A leucine on one of the target's loops stands out in this site, with side chains from all three CDRs of the starting nanobody (VHH) gathered around it. The target is an Activator of Hsp90 ATPase homologue 1/2-like C-terminal domain-containing protein from Pseudomonadota. All structures and binding outcomes here are computed, not measured.

Target sequence: MSEKRSAPFVIERTFSAPRALVYAALTEARHLSQWMAPAGMEITQCKVDARVGGTFHYAMKARGFAAAPTMWGKWTFRELEAPRRLVAVVQFSDADGGVTRHPLAPQWPLLTLSTTTLGEAPGGTLMQVEWRALDANAGEQATFDASHAAMTMGWRATMDVLDGYLQQHK

Starting nanobody: EVQLVESGGGLVQPGGSLTLSCAASGFTLTDFIMAWYRQAPGKKRELVAGVLHDMPDAYMDSVKGRFTISRDNAKNSVYLQMNSLRAEDTAVYYCAAQDLYDNSIKYWGQGTLVTVSS

Backbone model:
């Protein structure tokens, strides 16, 4: 009865790069600052403390627009098992790292949980990303559940950028 | 190819009304948050309003009750109804398509100028 509130969002991608490199690309500022933004955006601040309880705090803005609005996000690491697993609480933030709501979707969950696993695959790495709402009320959960198609589109674009980045660095 | 084309800007007197339109091509509106931003002379571009498929609309505080964002999925278009216009609403208004989970902007329009002046 109380089961089946929602399925988590899941997406997979295989990269032609070793797990250690993919893991480094997900946890080191020198990599995240170059690939993590979708096409058309750039990372303008990137601070990473890759340890349990540490954070990845970043700013990004649209390329090519003077005075483009800056968007802030923060990941707080809960598990780091190099080179195969990364779990983080994901949130929007202000410039000081405070928790903020999604400015365009007030019912987006305040917090989400991201679980990334890296498995070996022939010639590379199989990455699985799972996202779920964390401690969400019914409206927040409904917003998250209605958004899987949009999340698929966004993650595909991000993974394309990561793929290109990894090709240049392996 | 993706395009966002705004229209409906112009000169209007204080207290007046104006409707902006944004026609999208090359993607389906329901895959994105659709938003209006504005940039006044000498200021940063700021969010005005946003709409996510089947969810409550978002507005900046200064436009609540005066502006209404809406969309027509059949026409793949987004609108901004602006009522009770004030001089401080003068700006170039931009349509944007944004990813939900990280709020990143995927596409921008070229903008349409709204001038509120007597």
């Amino acid at each position: 009865m109380s089961e089946k509130r929602s399925a988590p969002f899941v997406i997979e991608r295989t990269f032609s790069a070793p797990r250690a490199l993919v893991y480094a690309a997900l946890t080191e500022a020198r990599h995240l600052s170059q690939w993590m933004a979708p096409a058309g955006m750039e990372i303008t601040q990137c601070k990473v403390d890759a340890r349990v309880g540490g954070t990845f705090h970043y700013a990004m803005k649209a390329r090519g627009f003077a005075a483009a609005p800056t968007m802030w996000g923060k990941w707080t690491f809960r598990e780091l098992e190099a080179p195969r697993r990364l779990v983080a609480v994901v949130q929007f933030s202000d410039a000081d790292g405070g928790v903020t709501r999604h400015p365009l979707a007030p019912q987006w969950p305040l917090l989400t949980l991201s679980t990334t696993t890296l498995g070996e695959a022939p010639g590379g790495t199989l990455m699985q990303v799972e996202w779920r709402a964390l401690d969400a009320n019914a409206g927040e959960q409904a917003t998250f559940d209605a958004s899987h198609a949009a999340m698929t589109m966004g993650w595909r674009a991000t993974m394309d950028v990561l793929d290109g980045y990894l090709q240049q660095h392996k | 190819e993706v395009q966002l084309v705004e229209s409906g800007g112009g000169l209007v007197q204080p207290g007046g009304s104006l409707t902006l339109s944004c026609a999208a091509s090359g993607f389906t509106l329901t895959d994105f948050i659709m938003a209006w931003y504005r940039q006044a002379p000498g200021k940063k571009r700021e969010l005005v309003a946003g709409v996510l498929h089947d969810m409550p609309d978002a507005y900046m505080d200064s436009v609540k009750g005066r502006f209404t964002i809406s969309r027509d999925n059949a026409k793949n278009s987004v609108y901004l109804q602006m009522n009770s216009l004030r001089a401080e609403d003068t700006a170039v208004y931009y349509c944007a398509a944004q990813d939900l989970y990280d709020n990143s902007i995927k596409y921008w329009g070229q903008g349409t100028l709204v001038t509120v002046s007597s």

Numbering is sequential along each chain and follows no antibody scheme. Mutations are always in the binder, and each variant is built on the template, the best design so far.

Variant 1 puts serine in place of Asp31 in CDR1 and asparagine in place of Asp102 in CDR3. Asp31 grazes target Ala149, Ala150 and Met153, while Asp102 rests on target Met60. The pair yields a binder predicted to grip less firmly than the template. No reliable pose emerges, so contacts cannot explain the loss.

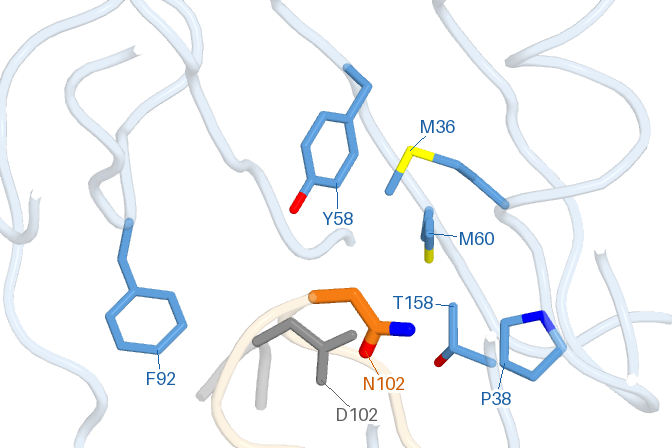
Asparagine (orange) in place of Asp102 (gray), with target residues including Pro38, Met60 and Phe92 in blue. In every panel, a dashed line is a polar contact in that particular model; the discussion ignores those that don't recur across predictions.

Variant 2 has leucine in place of Asp31 and valine in place of Gln98 in CDR3. The aspartate skims the target helix around Ala150, and the glutamine meets the loop leucine, target Leu104. Predicted binding strength is higher than for the template. Leu31 settles against target Ala149 and Met153, and Val98 keeps the leucine contact. Binder Phe32 and Leu100 also gain helix contacts, although losses elsewhere include the hydrogen bond from binder Tyr101 to target Thr158. Nonpolar side chains probably suit these greasy patches, but neither mutation can be credited alone. Both enter the template.

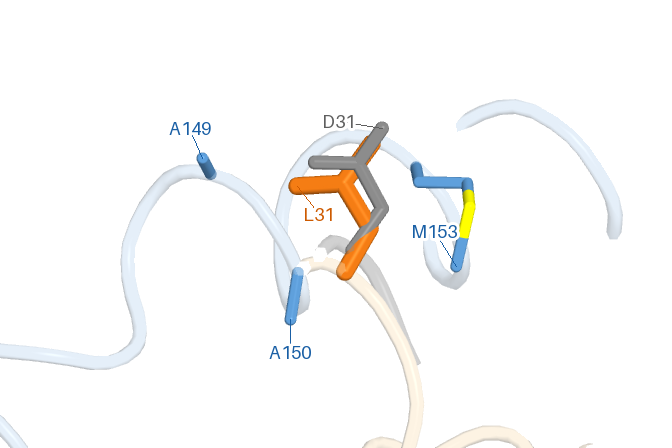
Leucine in place of Asp31, beside target Ala149, Ala150 and Met153.

Variant 3 carries tryptophan in place of Leu100, a CDR3 residue that touches target Trp108 and Ala150 and hydrogen-bonds through its backbone to target His102. Modelled binding after this mutation is greatly reduced. The complex has no dependable pose; the indole may be too large for the space leucine fills.

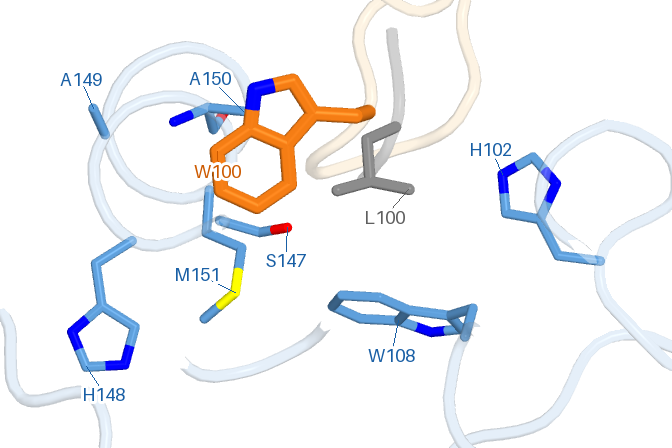
Tryptophan in place of Leu100, laid onto the template's pose near target His102, Trp108 and Ala150.

Variant 4 combines histidine in place of Pro56 in CDR2 with valine in place of Asp102. The proline lies against target Gln107, the aspartate against target Pro38 and Met60. With these mutations, predicted binding weakens. His56 still meets Gln107, but Val102 keeps only Pro38. Binder His53 and Asp54 gain helix contacts while Met55 and Leu100 lose some, an exchange that points to no single cause.

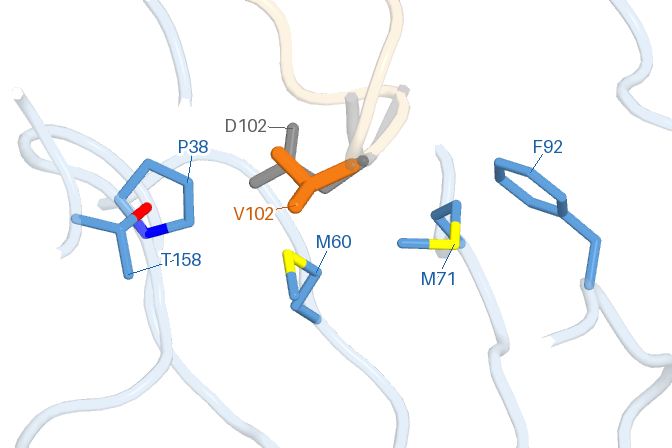
Valine in place of Asp102, with target Pro38, Met60 and Met71.

Variant 5 puts tyrosine in place of Phe32 in CDR1 and phenylalanine in place of Leu52 in CDR2. Phe32 leans on target Met153, and Leu52 only brushes target Ala105 and Thr143. The pair is worth a look because it improves computed binding. Tyr32 stays on Met153, Phe52 reaches target Ala150, and binder Leu47 picks up target Pro103. The ring at 52 plausibly spans a gap to the helix, though the tyrosine may contribute too. Both mutations are carried forward.

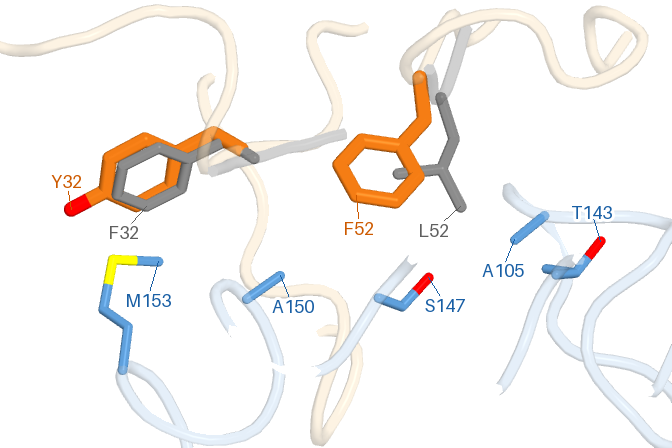
Phenylalanine in place of Leu52 and tyrosine in place of Phe32, with target Thr143, Ala150 and Met153.

Variant 6 has lysine in place of Ala58, a CDR2 residue that sits against target Leu104. This yields a binder expected to hold the target less firmly than the template does. Lys58 touches both Pro103 and Leu104 of the target, while binder Leu47 loses Pro103. The long, charged side chain may displace a better nonpolar contact.

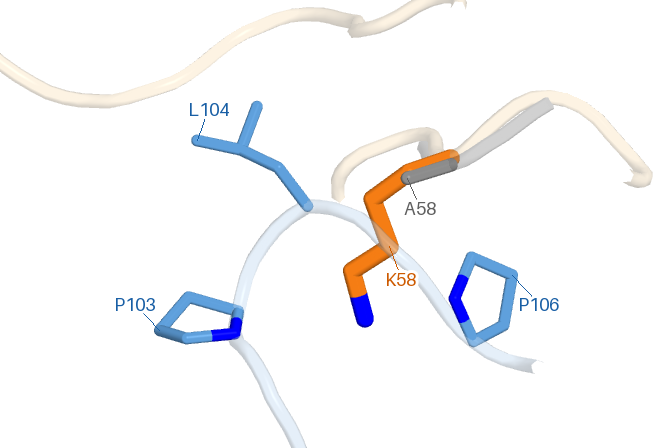
Lysine in place of Ala58, beside target Pro103, Leu104 and Pro106.

Variant 7 carries arginine in place of Tyr101, which extends from CDR3 to target Trp131, Gly154 and Trp155. Modelled binding strength is above the template's. Arg101 keeps those partners, adds target Met151, and hydrogen-bonds to Thr158 and the Gly154 backbone. Tyrosine makes such bonds in the starting design but lacks them in the template. Arginine's flexible stem probably lets it lie along the tryptophans while its tip reaches the polar groups. The mutation joins the template.

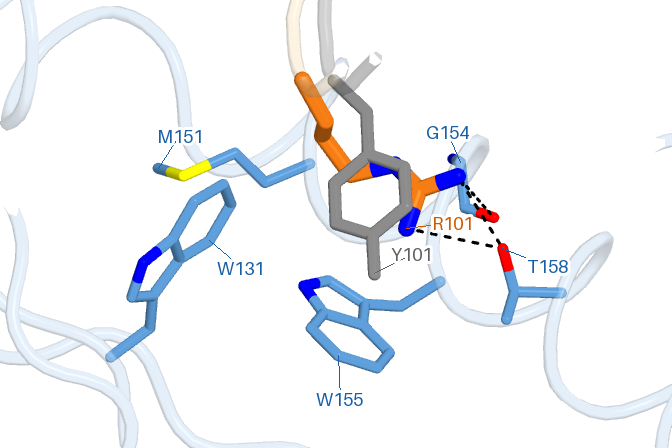
Arginine in place of Tyr101, among target Trp131, Met151, Gly154, Trp155 and Thr158.

Variant 8 pairs methionine in place of Ala58 with leucine in place of Asn103 in CDR3. Ala58 touches target Leu104, and Asn103 nestles among target Met71, Phe92, His102 and Pro103. Predicted binding after these mutations is sharply reduced. Both new residues keep the old partners, but binder Asp102 and Ser104 lose target Met60, and Arg101 no longer rests against target Gly154. CDR3 may have shifted, though the contacts only partly explain so large a drop.

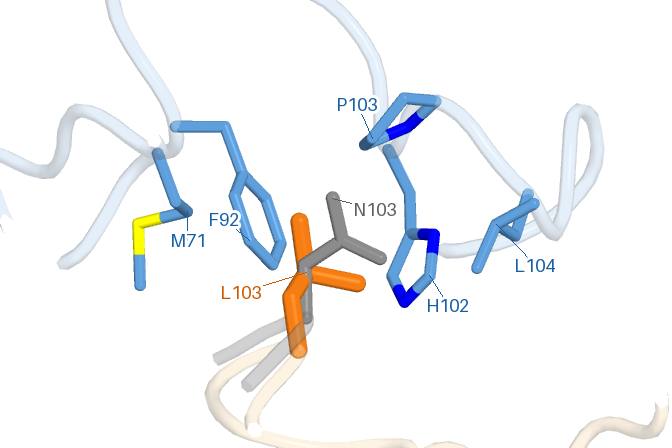
Leucine in place of Asn103, with target Met71, Phe92, His102 and Pro103.

Variant 9 alters CDR2, with asparagine in place of Phe52 and phenylalanine in place of Met55. Phe52 covers target Ala150, and Met55 contacts target Ala105 and Thr143. With this pair, computed binding weakens greatly. Asn52 finds no lasting partner, Phe55 keeps only Thr143, and binder Asn103 loses target Met71. Lost nonpolar packing likely outweighs a new contact between binder Asp54 and target Ala146.

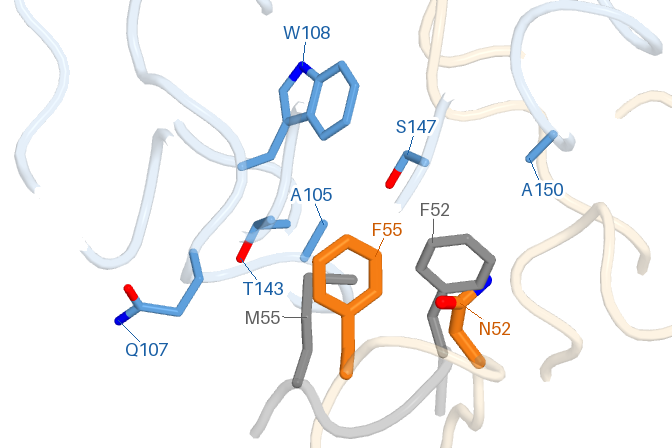
Phenylalanine in place of Met55 and asparagine in place of Phe52, near target Ala105, Thr143 and Ala150.

Variant 10 puts aspartate in place of Leu31 and glutamate in place of Ser104 in CDR3. The leucine lies on target Ala149 and Met153, the serine on target Pro38, Met41 and Met60. The pair is notable because it severely impairs predicted binding. No trustworthy pose results, but both mutations bring negative charge to nonpolar surfaces, where shedding water is probably costly.

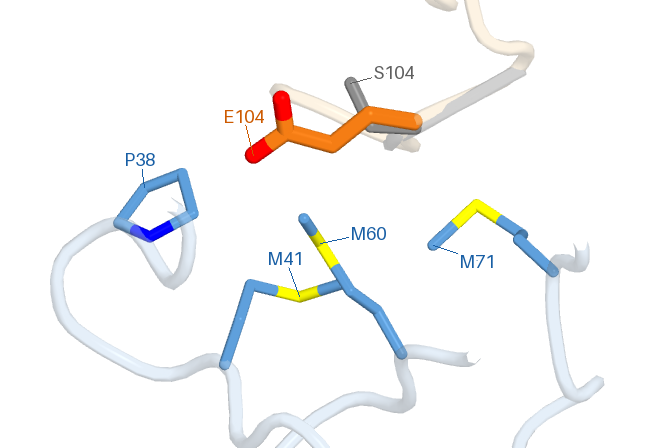
Glutamate in place of Ser104, with target Pro38, Met41, Met60 and Met71.

Variant 11 has aspartate in place of Asn103, whose target neighbours are Met71, Phe92, His102 and Pro103. This yields a binder predicted to grip far less firmly than the template. Its pose is uncertain. Since the two side chains are nearly the same shape, the likely cause is the added charge or the loss of the amide's hydrogen-bond donor.

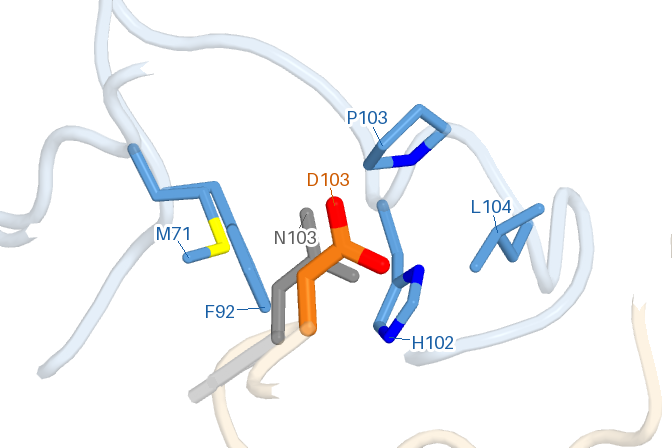
Aspartate in place of Asn103, among target Met71, Phe92, His102 and Pro103.

Variant 12 combines histidine in place of Ile33 in CDR1 with tryptophan in place of Arg101. Ile33 presses on target Leu104, while Arg101 lies by target Trp131, Met151 and Trp155 and bonds to Gly154 and Thr158. Computed binding strength is far below the template's. Without a settled pose, the reasons are inferred: histidine brings polarity to the leucine, and a rigid indole is unlikely to reproduce arginine's hydrogen bonds.

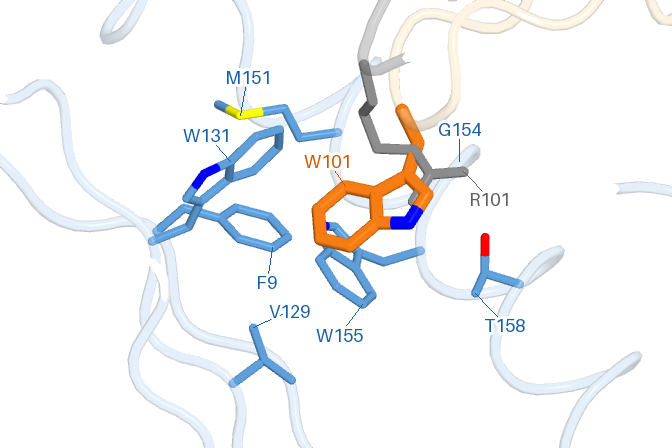
Tryptophan in place of Arg101, laid onto the template's pose near target Trp131, Trp155 and Thr158.

Variant 13 carries arginine in place of Met55 and threonine in place of Ser104. The methionine meets target Ala105 and Thr143, and the serine meets target Pro38, Met41 and Met60. Modelled binding after the two mutations is much reduced. The binder cannot be placed with confidence. Charge at 55, an extra methyl at 104, or both could be responsible.

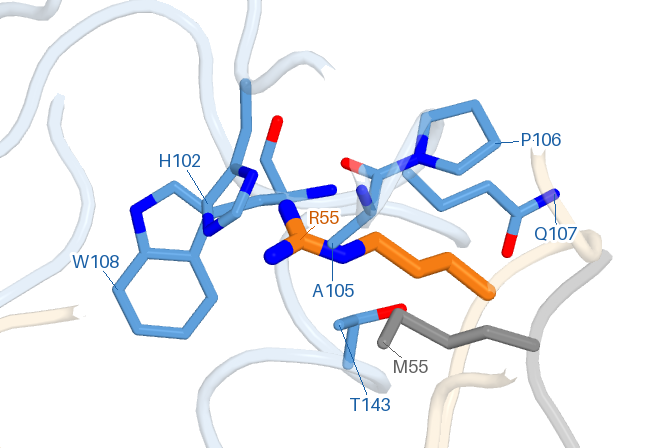
Arginine in place of Met55, laid onto the template's pose beside target Ala105, Gln107 and Thr143.

Variant 14 puts tryptophan in place of Gly50 and isoleucine in place of Ala58, both in CDR2. The glycine just reaches target Leu104, and the alanine sits against it. With these mutations, predicted binding falls steeply. No credible pose is found, perhaps because the added bulk fills the hollow that receives the leucine.

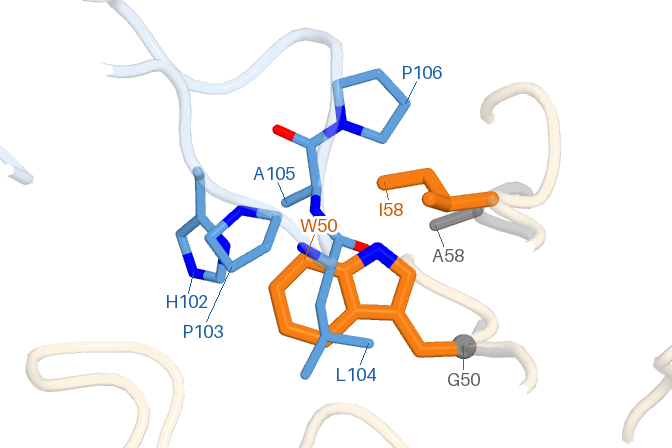
Isoleucine in place of Ala58 and tryptophan in place of Gly50, laid onto the template's pose around target Pro103, Leu104 and Ala105.

Variant 15 has leucine in place of Phe52 and glycine in place of Val98, residues that contact target Ala150 and Leu104 respectively. The pair merits attention because it strongly impairs computed binding. The pose is unresolved. Both mutations remove nonpolar surface, and glycine may also loosen the base of CDR3.

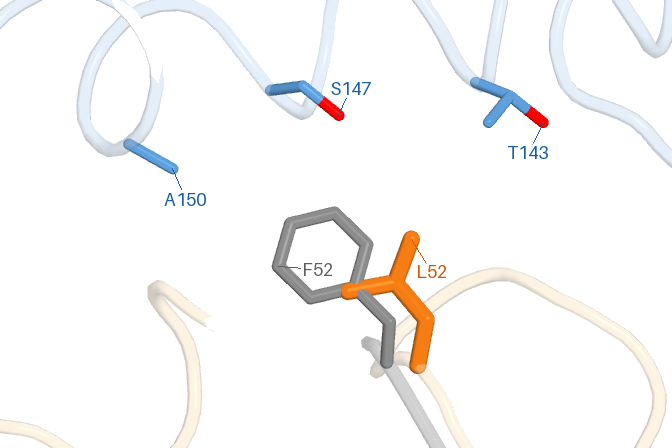
Leucine in place of Phe52, with target Thr143, Ser147 and Ala150.

The best design overall is variant 7, which carries Leu31, Tyr32, Phe52, Val98 and Arg101. It is predicted to bind far better than the starting nanobody, and its interface is modelled with confidence.

Final sequence: EVQLVESGGGLVQPGGSLTLSCAASGFTLTLYIMAWYRQAPGKKRELVAGVFHDMPDAYMDSVKGRFTISRDNAKNSVYLQMNSLRAEDTAVYYCAAVDLRDNSIKYWGQGTLVTVSS

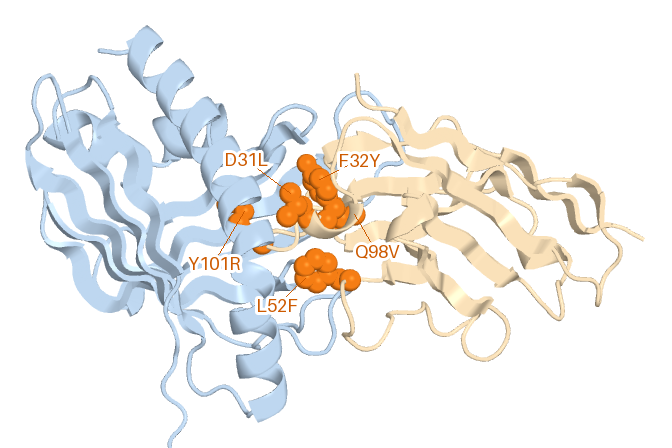
The whole final complex, with the target pale blue, the binder pale orange and side chains that differ from the start as orange spheres.

The predictions favor a binder that cradles target Leu104 with nonpolar Ile33, Leu47 and Val98, while small Gly50 and Ala58 leave it room. Along the target helix bearing Ala149, Ala150 and Met153, they favor leucine at binder position 31 and aromatic rings at 32 and 52, although that evidence comes from paired mutations. Binder Met55 bridges target Ala105 and Thr143, and framework Lys44, Arg45 and Trp108, never varied here, meet the target loop at Phe65 and Ala67.

In CDR3, single mutations give the clearest predicted preferences: leucine over tryptophan at 100, hydrogen-bonding arginine over tyrosine at 101, and neutral asparagine over aspartate at 103. Paired mutations more tentatively support keeping Asp102 and a small Ser104 against target Met60. The predictions disfavor crowding the target's loop leucine, trimming the nonpolar side chains that reach it or the helix, and bringing new charge to the largely nonpolar patches facing binder positions 31, 58, 103 and 104.